The target is a cold shock protein, a member of a family of small β-barrel proteins that bind single-stranded nucleic acids.

Target sequence: MNTGIVKWFNDEKGFGFITNDSDNKDVFVYFANININGYKTLEQGQKVTYELNKTIKGLEAFNVTITNK

The binder is a nanobody (VHH) of 124 residues, numbered sequentially along the chain rather than by an antibody scheme.

Starting sequence: DVQLVESGGGLVQPGGSLRLSCAASGFTISTYTMGWFRQAPGKEREFIGAISGSEGFTYYAVSEKGRFTISRDNSKNTLYLQMNSLRPEDTAVYYCAASSYVYLSEYEDLYDYWGQGTLVTVSS

This is the structural model for those sequences.
């Protein structure tokens, strides 16, 4: 289980980046992978937990859950 | 000064091949994600593919896979696009771009630096 802080998220395009707490690397997040009922979005500075996956495109966050702002 | 300069465009017959170059100055391409885009007349700019800075992994738009190959020469600080089996619909201005994110992105918003483009015309 990884933890991080939302760096930014673009509501219109449905993607953004999370900065991992442990190594400060930026991790891509797509809106479909956000665990929110209703409109799936994030805000800068929100604290999240997520599953880290390394893809051919880079680091991606899955099962993203907001824990606190 | 960061600068990207594309070259190698021109007129080529259908079925032909062409290699585009993108010379970078002001930064080291091996530390950036480098991408190729194109814009045909009257259309939106579209993603062709990208190559990761340190590892050299490539990612291509699904429609372009198999005909186009991205490579680079770090000693010359130059990015390449090899285009084979060219078709008239490949006629476009071709752009190279650089991103500071380590993610191979098709989203042009993530690319900080852009060249001015080089024109490729595929016609008999």
């Amino acid at each position: 289980m990884n933890t991080g802080i939302v760096k930014w998220f673009n509501d219109e395009k449905g993607f953004g980046f999370i900065t991992n707490d442990s190594d400060n690397k930026d991790v891509f997040v797509y809106f479909a992978n956000i665990n929110i009922n209703g409109y799936k979005t994030l805000e800068q500075g929100q604290k999240v937990t997520y599953e880290l996956n390394k893809t051919i495109k880079g680091l991606e966050a899955f099962n993203v859950t907001i824990t606190n702002k | 000064d960061v600068q990207l300069v594309e070259s190698g465009g021109g007129l080529v017959q259908p079925g032909g091949s062409l290699r585009l170059s993108c010379a970078a100055s002001g930064f080291t391409i091996s530390t950036y994600t480098m991408g190729w885009f194109r814009q045909a007349p009257g259309k939106e700019r579209e993603f062709i593919g990208a190559i990761s800075g340190s590892e050299g992994f490539t990612y291509y738009a699904v429609s372009e896979k198999g005909r186009f190959t991205i490579s680079r020469d770090n000693s010359k600080n130059t990015l390449y696009l090899q285009m084979n089996s060219l078709r008239p619909e490949d006629t476009a201005v071709y752009y190279c771009a650089a991103s500071s994110y380590v993610y191979l992105s098709e989203y042009e918003d993530l690319y900080d630096y852009w060249g001015q483009g080089t024109l490729v015309t595929v016609s008999s």

The site lies mostly on the target's strands, where W8, F15, F17 and F28 form an exposed aromatic patch. Around it are the polar N10, D26 and E60, and loops carrying K13, I56 and K57. All structures and binding effects described here are computed, and none has been measured.

In the starting model, the binder's CDR3 covers the patch with Y101, Y103, Y107 and L110. In the same loop, D109 forms a salt bridge with target K13, and L104 makes a backbone hydrogen bond with target K57. Y59, in CDR2, also rests against K57. This design is the first reference, and each variant is built on and compared with the best design so far.

The double mutation Y101N and L110Y, both in CDR3, is predicted to impair binding. In the reference, Y101 hydrogen bonds to target W8 and lies against W8 and F17, while L110 touches target W8, F15 and F17. The variant cannot be placed on the target with confidence. Losing a ring at one position or crowding the other could be responsible, and the pair does not separate these effects.

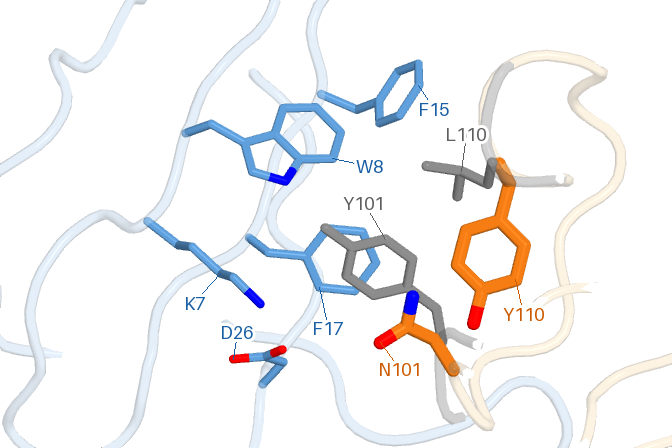
Y101N and L110Y are laid onto the reference pose near target K7, W8, F15, F17 and D26, with old side chains in gray, new ones in orange and target residues in blue. Dashes in these pictures mark polar contacts in a single prediction; the text counts only contacts that most of the models share.

With Y101D alone, predicted binding is greatly reduced. No reliable complex emerges to show what the aspartate does. It probably cannot cover target W8 and F17 as the tyrosine ring does, and it would bring a negative charge close to target D26.

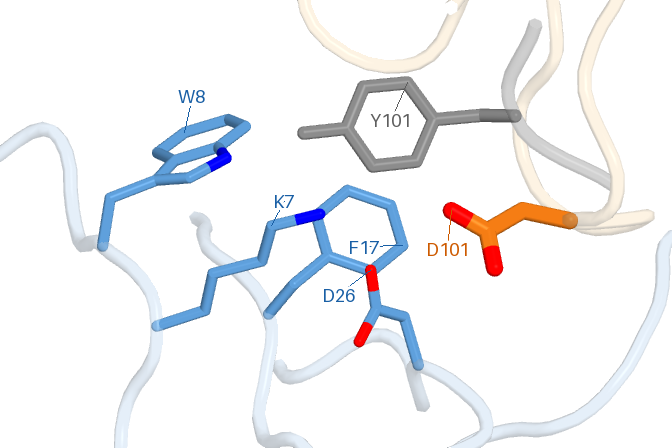
Y101D is shown beside target K7, W8, F17 and D26.

L110F is predicted to be harmless but no better, so the reference stays. The leucine reaches target W8, F15 and F17, whereas the phenylalanine keeps only F17. Elsewhere, binder Y101 gains a contact with target K7, and binder D109 loses its salt bridge to K13. The larger hydrophobic side chain seems to be accommodated through changes that roughly cancel.

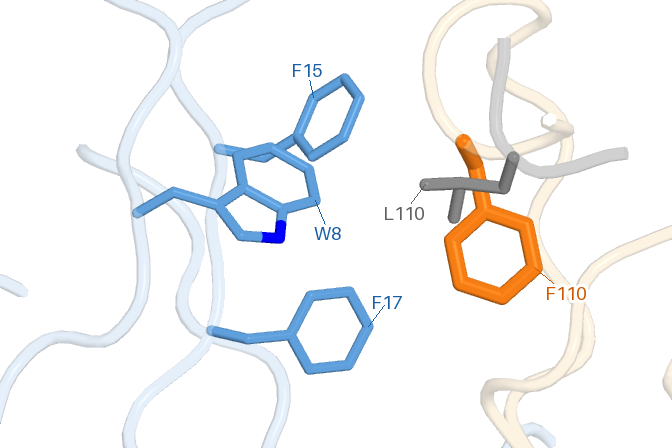
L110F is shown with target W8, F15 and F17.

The CDR3 variant Y103Q is expected to be a weaker binder. Y103 sits among target F17, F28, K57, G58 and E60 and hydrogen bonds to E60. With glutamine, the binding geometry becomes uncertain. An amide can still form hydrogen bonds, which suggests that the broad ring is an important part of what tyrosine supplies.

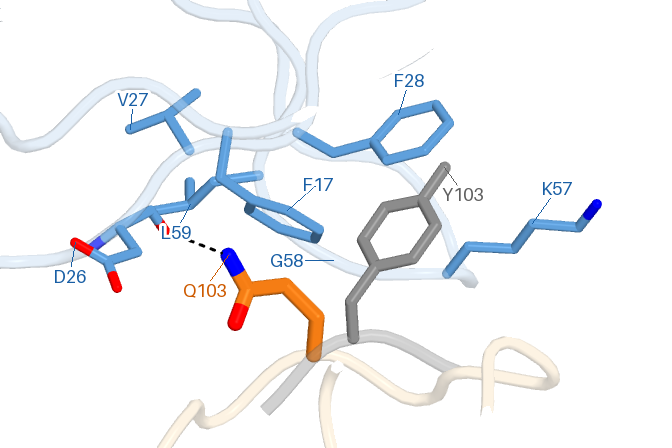
Y103Q is shown among target residues including F17, F28, K57 and G58.

T58W, in CDR2, leaves predicted binding about unchanged and is not kept. Neither threonine nor tryptophan makes a lasting contact with the target, so the added hydrophobic surface apparently has nothing to cover.

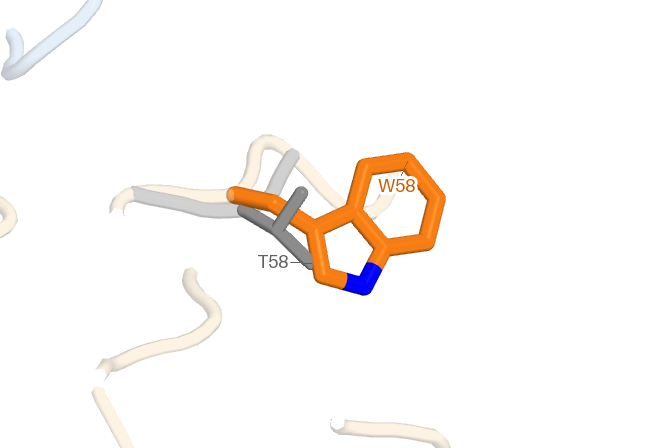
T58W is shown with no target residue near enough to draw.

Y101S comes out behind in the prediction. Serine retains a hydroxyl, but it is probably too short to reproduce the tyrosine's hydrogen bond to target W8, and it has no ring to lay against W8 and F17. The modelled complex is too uncertain to confirm this.

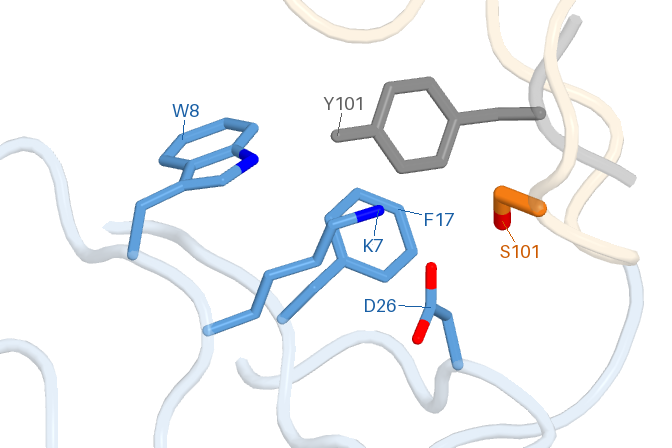
Y101S is shown near target K7, W8, F17 and D26.

The CDR2 mutation Y59E is predicted to be neutral. The tyrosine's packing against target K57 gives way to a salt bridge with the same lysine, and binder F57 picks up a contact with target I56. One way of engaging this lysine seems about as good as the other, and Y59 is retained.

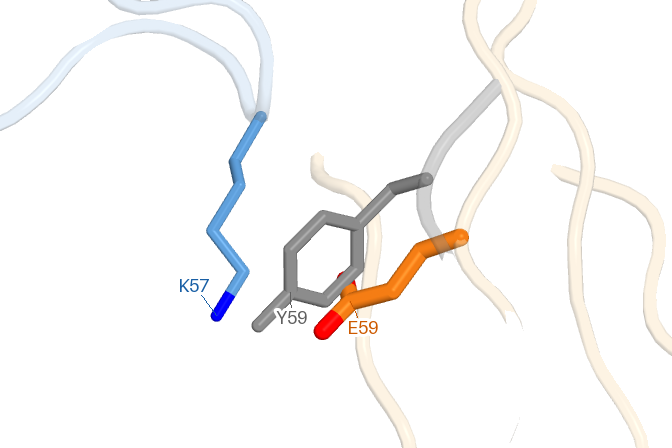
Y59E is shown next to target K57.

V102N, in CDR3, is predicted to improve binding and becomes the reference. Valine only grazes target K57, and asparagine only grazes K57 and G58, so the contacts do not explain the gain. A polar side chain may better suit this spot, or the shape of the loop between binder Y101 and Y103.

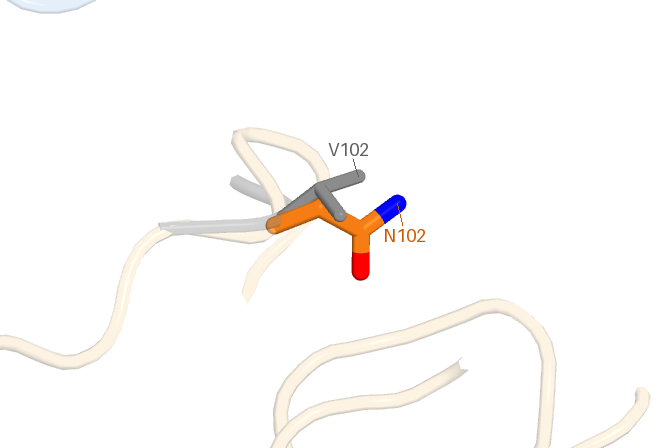
V102N is shown with no target residue within drawing range.

Adding D109Y to this reference makes little difference to predicted binding, and the mutation is set aside. The aspartate's salt bridge with target K13 disappears, while the tyrosine lies against target W8, K13 and F15. The new packing plausibly just pays for the lost charge pair.

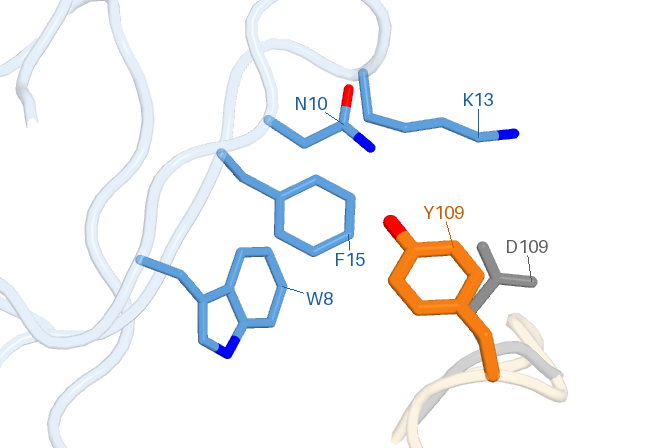
D109Y is shown with target W8, N10, K13 and F15.

F57L, in CDR2, comes out level in the prediction and is not carried forward. The phenylalanine touches target I56, while the leucine finds no consistent partner. Binder Y107 meanwhile gains a contact with target F28. The I56 contact appears either minor or easily offset.

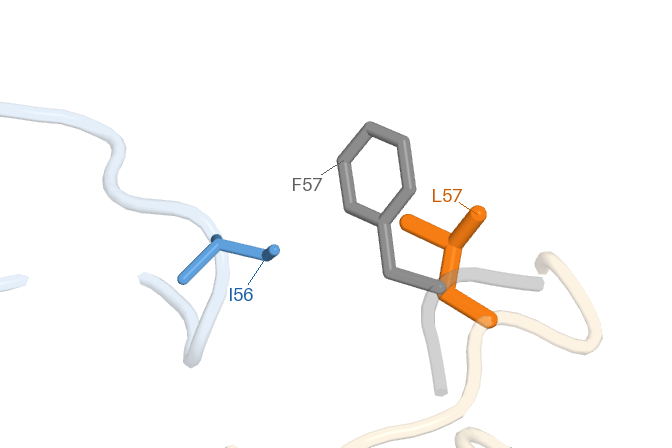
F57L is shown beside target I56.

The variant combining F57Y and Y103M is expected to be a much weaker binder. In the reference, F57 meets target I56, and Y103 spans target F17, F28, K57 and G58 while hydrogen bonding to E60. The variant has no dependable docked arrangement. Given the result for Y103Q, loss of the ring at 103 is the likelier cause, although F57Y may contribute.

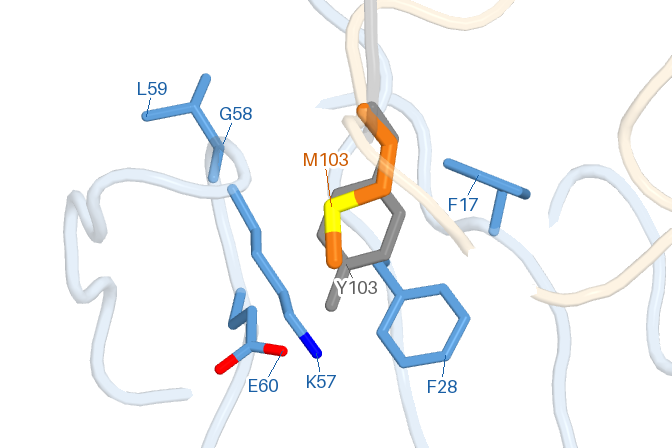
Y103M is shown among target F17, F28, K57, G58, L59 and E60.

E106W, in CDR3, is predicted to be very harmful. The glutamate only brushes target K57, so lost contacts hardly account for the size of the effect, and the tryptophan variant cannot be positioned reliably. The bulky indole may crowd the interface or distort the loop, or the negative charge may be useful near the lysine.

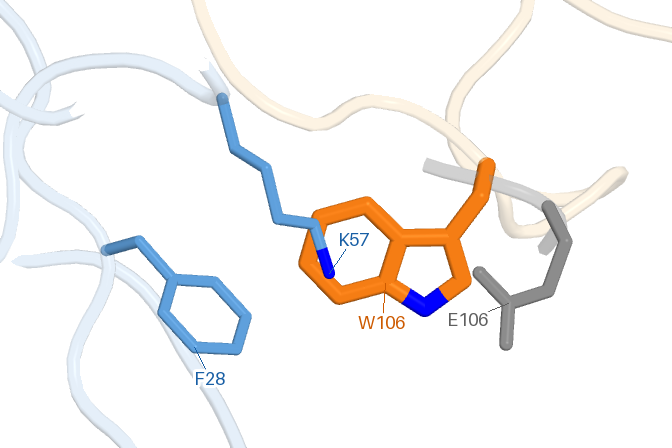
E106W is laid onto the reference pose near target F28 and K57.

Together, I29F in CDR1 and Y107D in CDR3 come out ahead in the prediction, and both join V102N in the reference. Position 29 makes no persistent target contact with either side chain. Y107 rests on target F15, and D107 keeps that contact while adding packing and a salt bridge with target K13. This charge pair is the most visible explanation, but an indirect effect of F29 on the binder's own structure cannot be excluded.

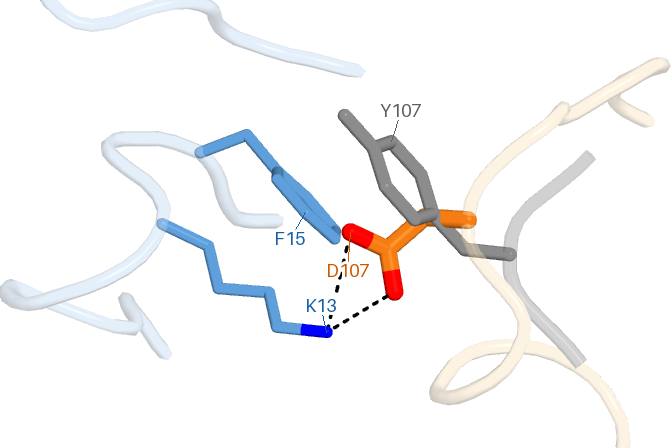
Y107D is shown with target K13 and F15.

Y101G is predicted to impair binding severely. In the current reference, the tyrosine hydrogen bonds to target W8 and touches F17 and D26. With glycine, no trustworthy binding mode is found. Removing the side chain presumably uncovers this part of the patch and may also loosen CDR3.

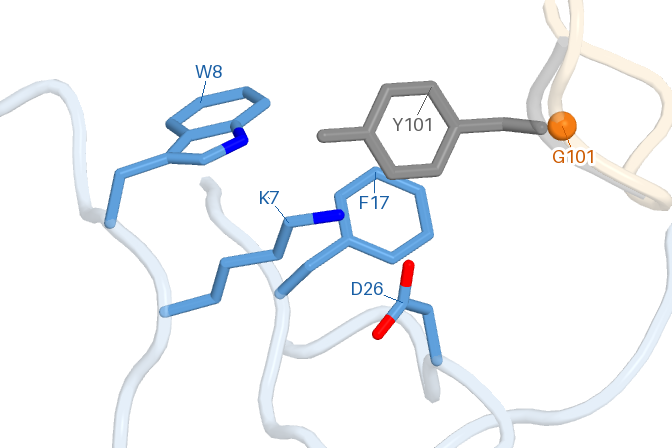
Y101G is laid onto the reference pose near target K7, W8, F17 and D26.

D109Y, now made alongside F29 and D107, is predicted to be very helpful and gives the new reference. Position 109 again gives up its salt bridge with target K13 and packs against W8, K13 and F15, but this time it also touches target N10 and hydrogen bonds to it. Binder Y59 gains a contact with target I56 as well. The same mutation was neutral earlier, and a likely reason for the difference is that D107 now pairs with K13, freeing position 109 for a ring. A neutral mutation can thus be worth repeating once its neighbors change.

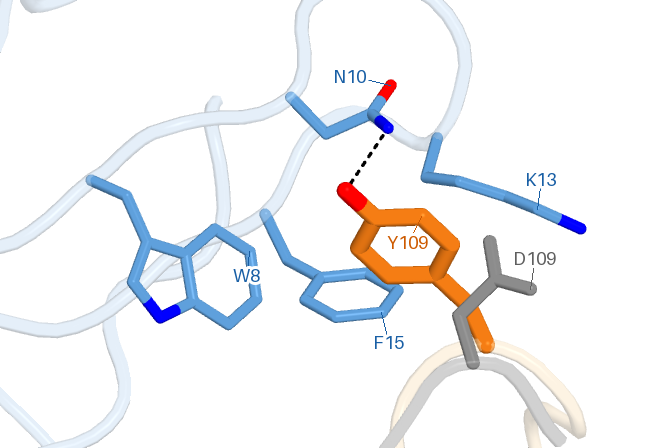
D109Y is shown against target W8, N10, K13 and F15.

Predicted binding is reduced by Y101M, so the tyrosine stays. Methionine keeps the contacts with target W8, F17 and D26 and adds one with K7, but the hydrogen bond to W8 is gone. Filling the space therefore seems insufficient, and the flat ring, its hydroxyl or both probably matter.

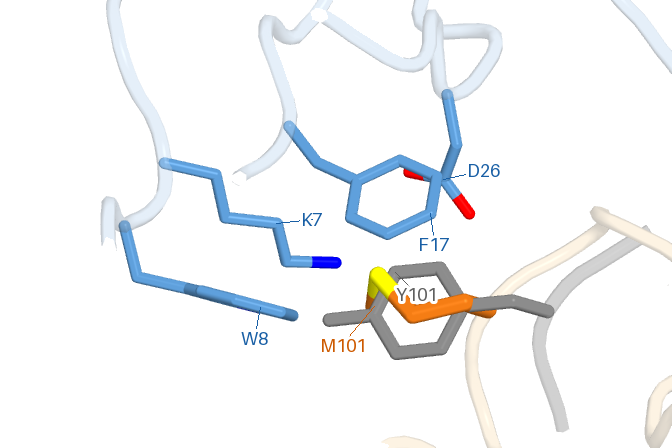
Y101M is shown with target K7, W8, F17 and D26.

The best design overall carries I29F, V102N, Y107D and D109Y. It is expected to be a much stronger binder than the starting design, and its interface is modelled with confidence.

Final sequence: DVQLVESGGGLVQPGGSLRLSCAASGFTFSTYTMGWFRQAPGKEREFIGAISGSEGFTYYAVSEKGRFTISRDNSKNTLYLQMNSLRPEDTAVYYCAASSYNYLSEDEYLYDYWGQGTLVTVSS

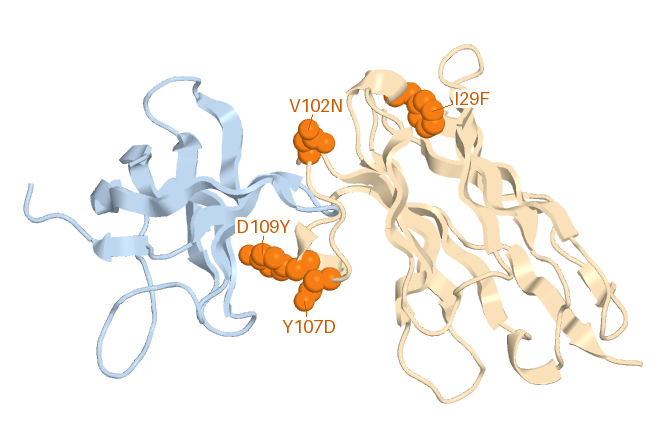
The whole final complex is shown with the target in pale blue, the binder in pale orange and the side chains that differ from the start as orange spheres.

For this target, the predictions favor a CDR3 that covers the aromatic patch with tyrosines that both pack and hydrogen bond. Binder Y101 lies on target W8, F17 and D26 and bonds to W8. Binder Y103 covers target F17 and F28 and bonds to E60, and binder Y109 covers target W8 and F15 and bonds to N10. The ring at 109 is favored in the design where an aspartate at 107 pairs with target K13. A hydrophobic residue at binder 110, leucine or phenylalanine, completes the cover, while the backbone of L104 holds target K57. Asparagine is preferred to valine at 102, and F29 is carried along without separate evidence of benefit.

The predictions are largely indifferent to the single mutations tried at CDR2 positions 57, 58 and 59. They argue against small, acidic or flexible replacements for Y101, against giving up the ring at 103, and against tryptophan at 106, even though that position has little direct contact with the target.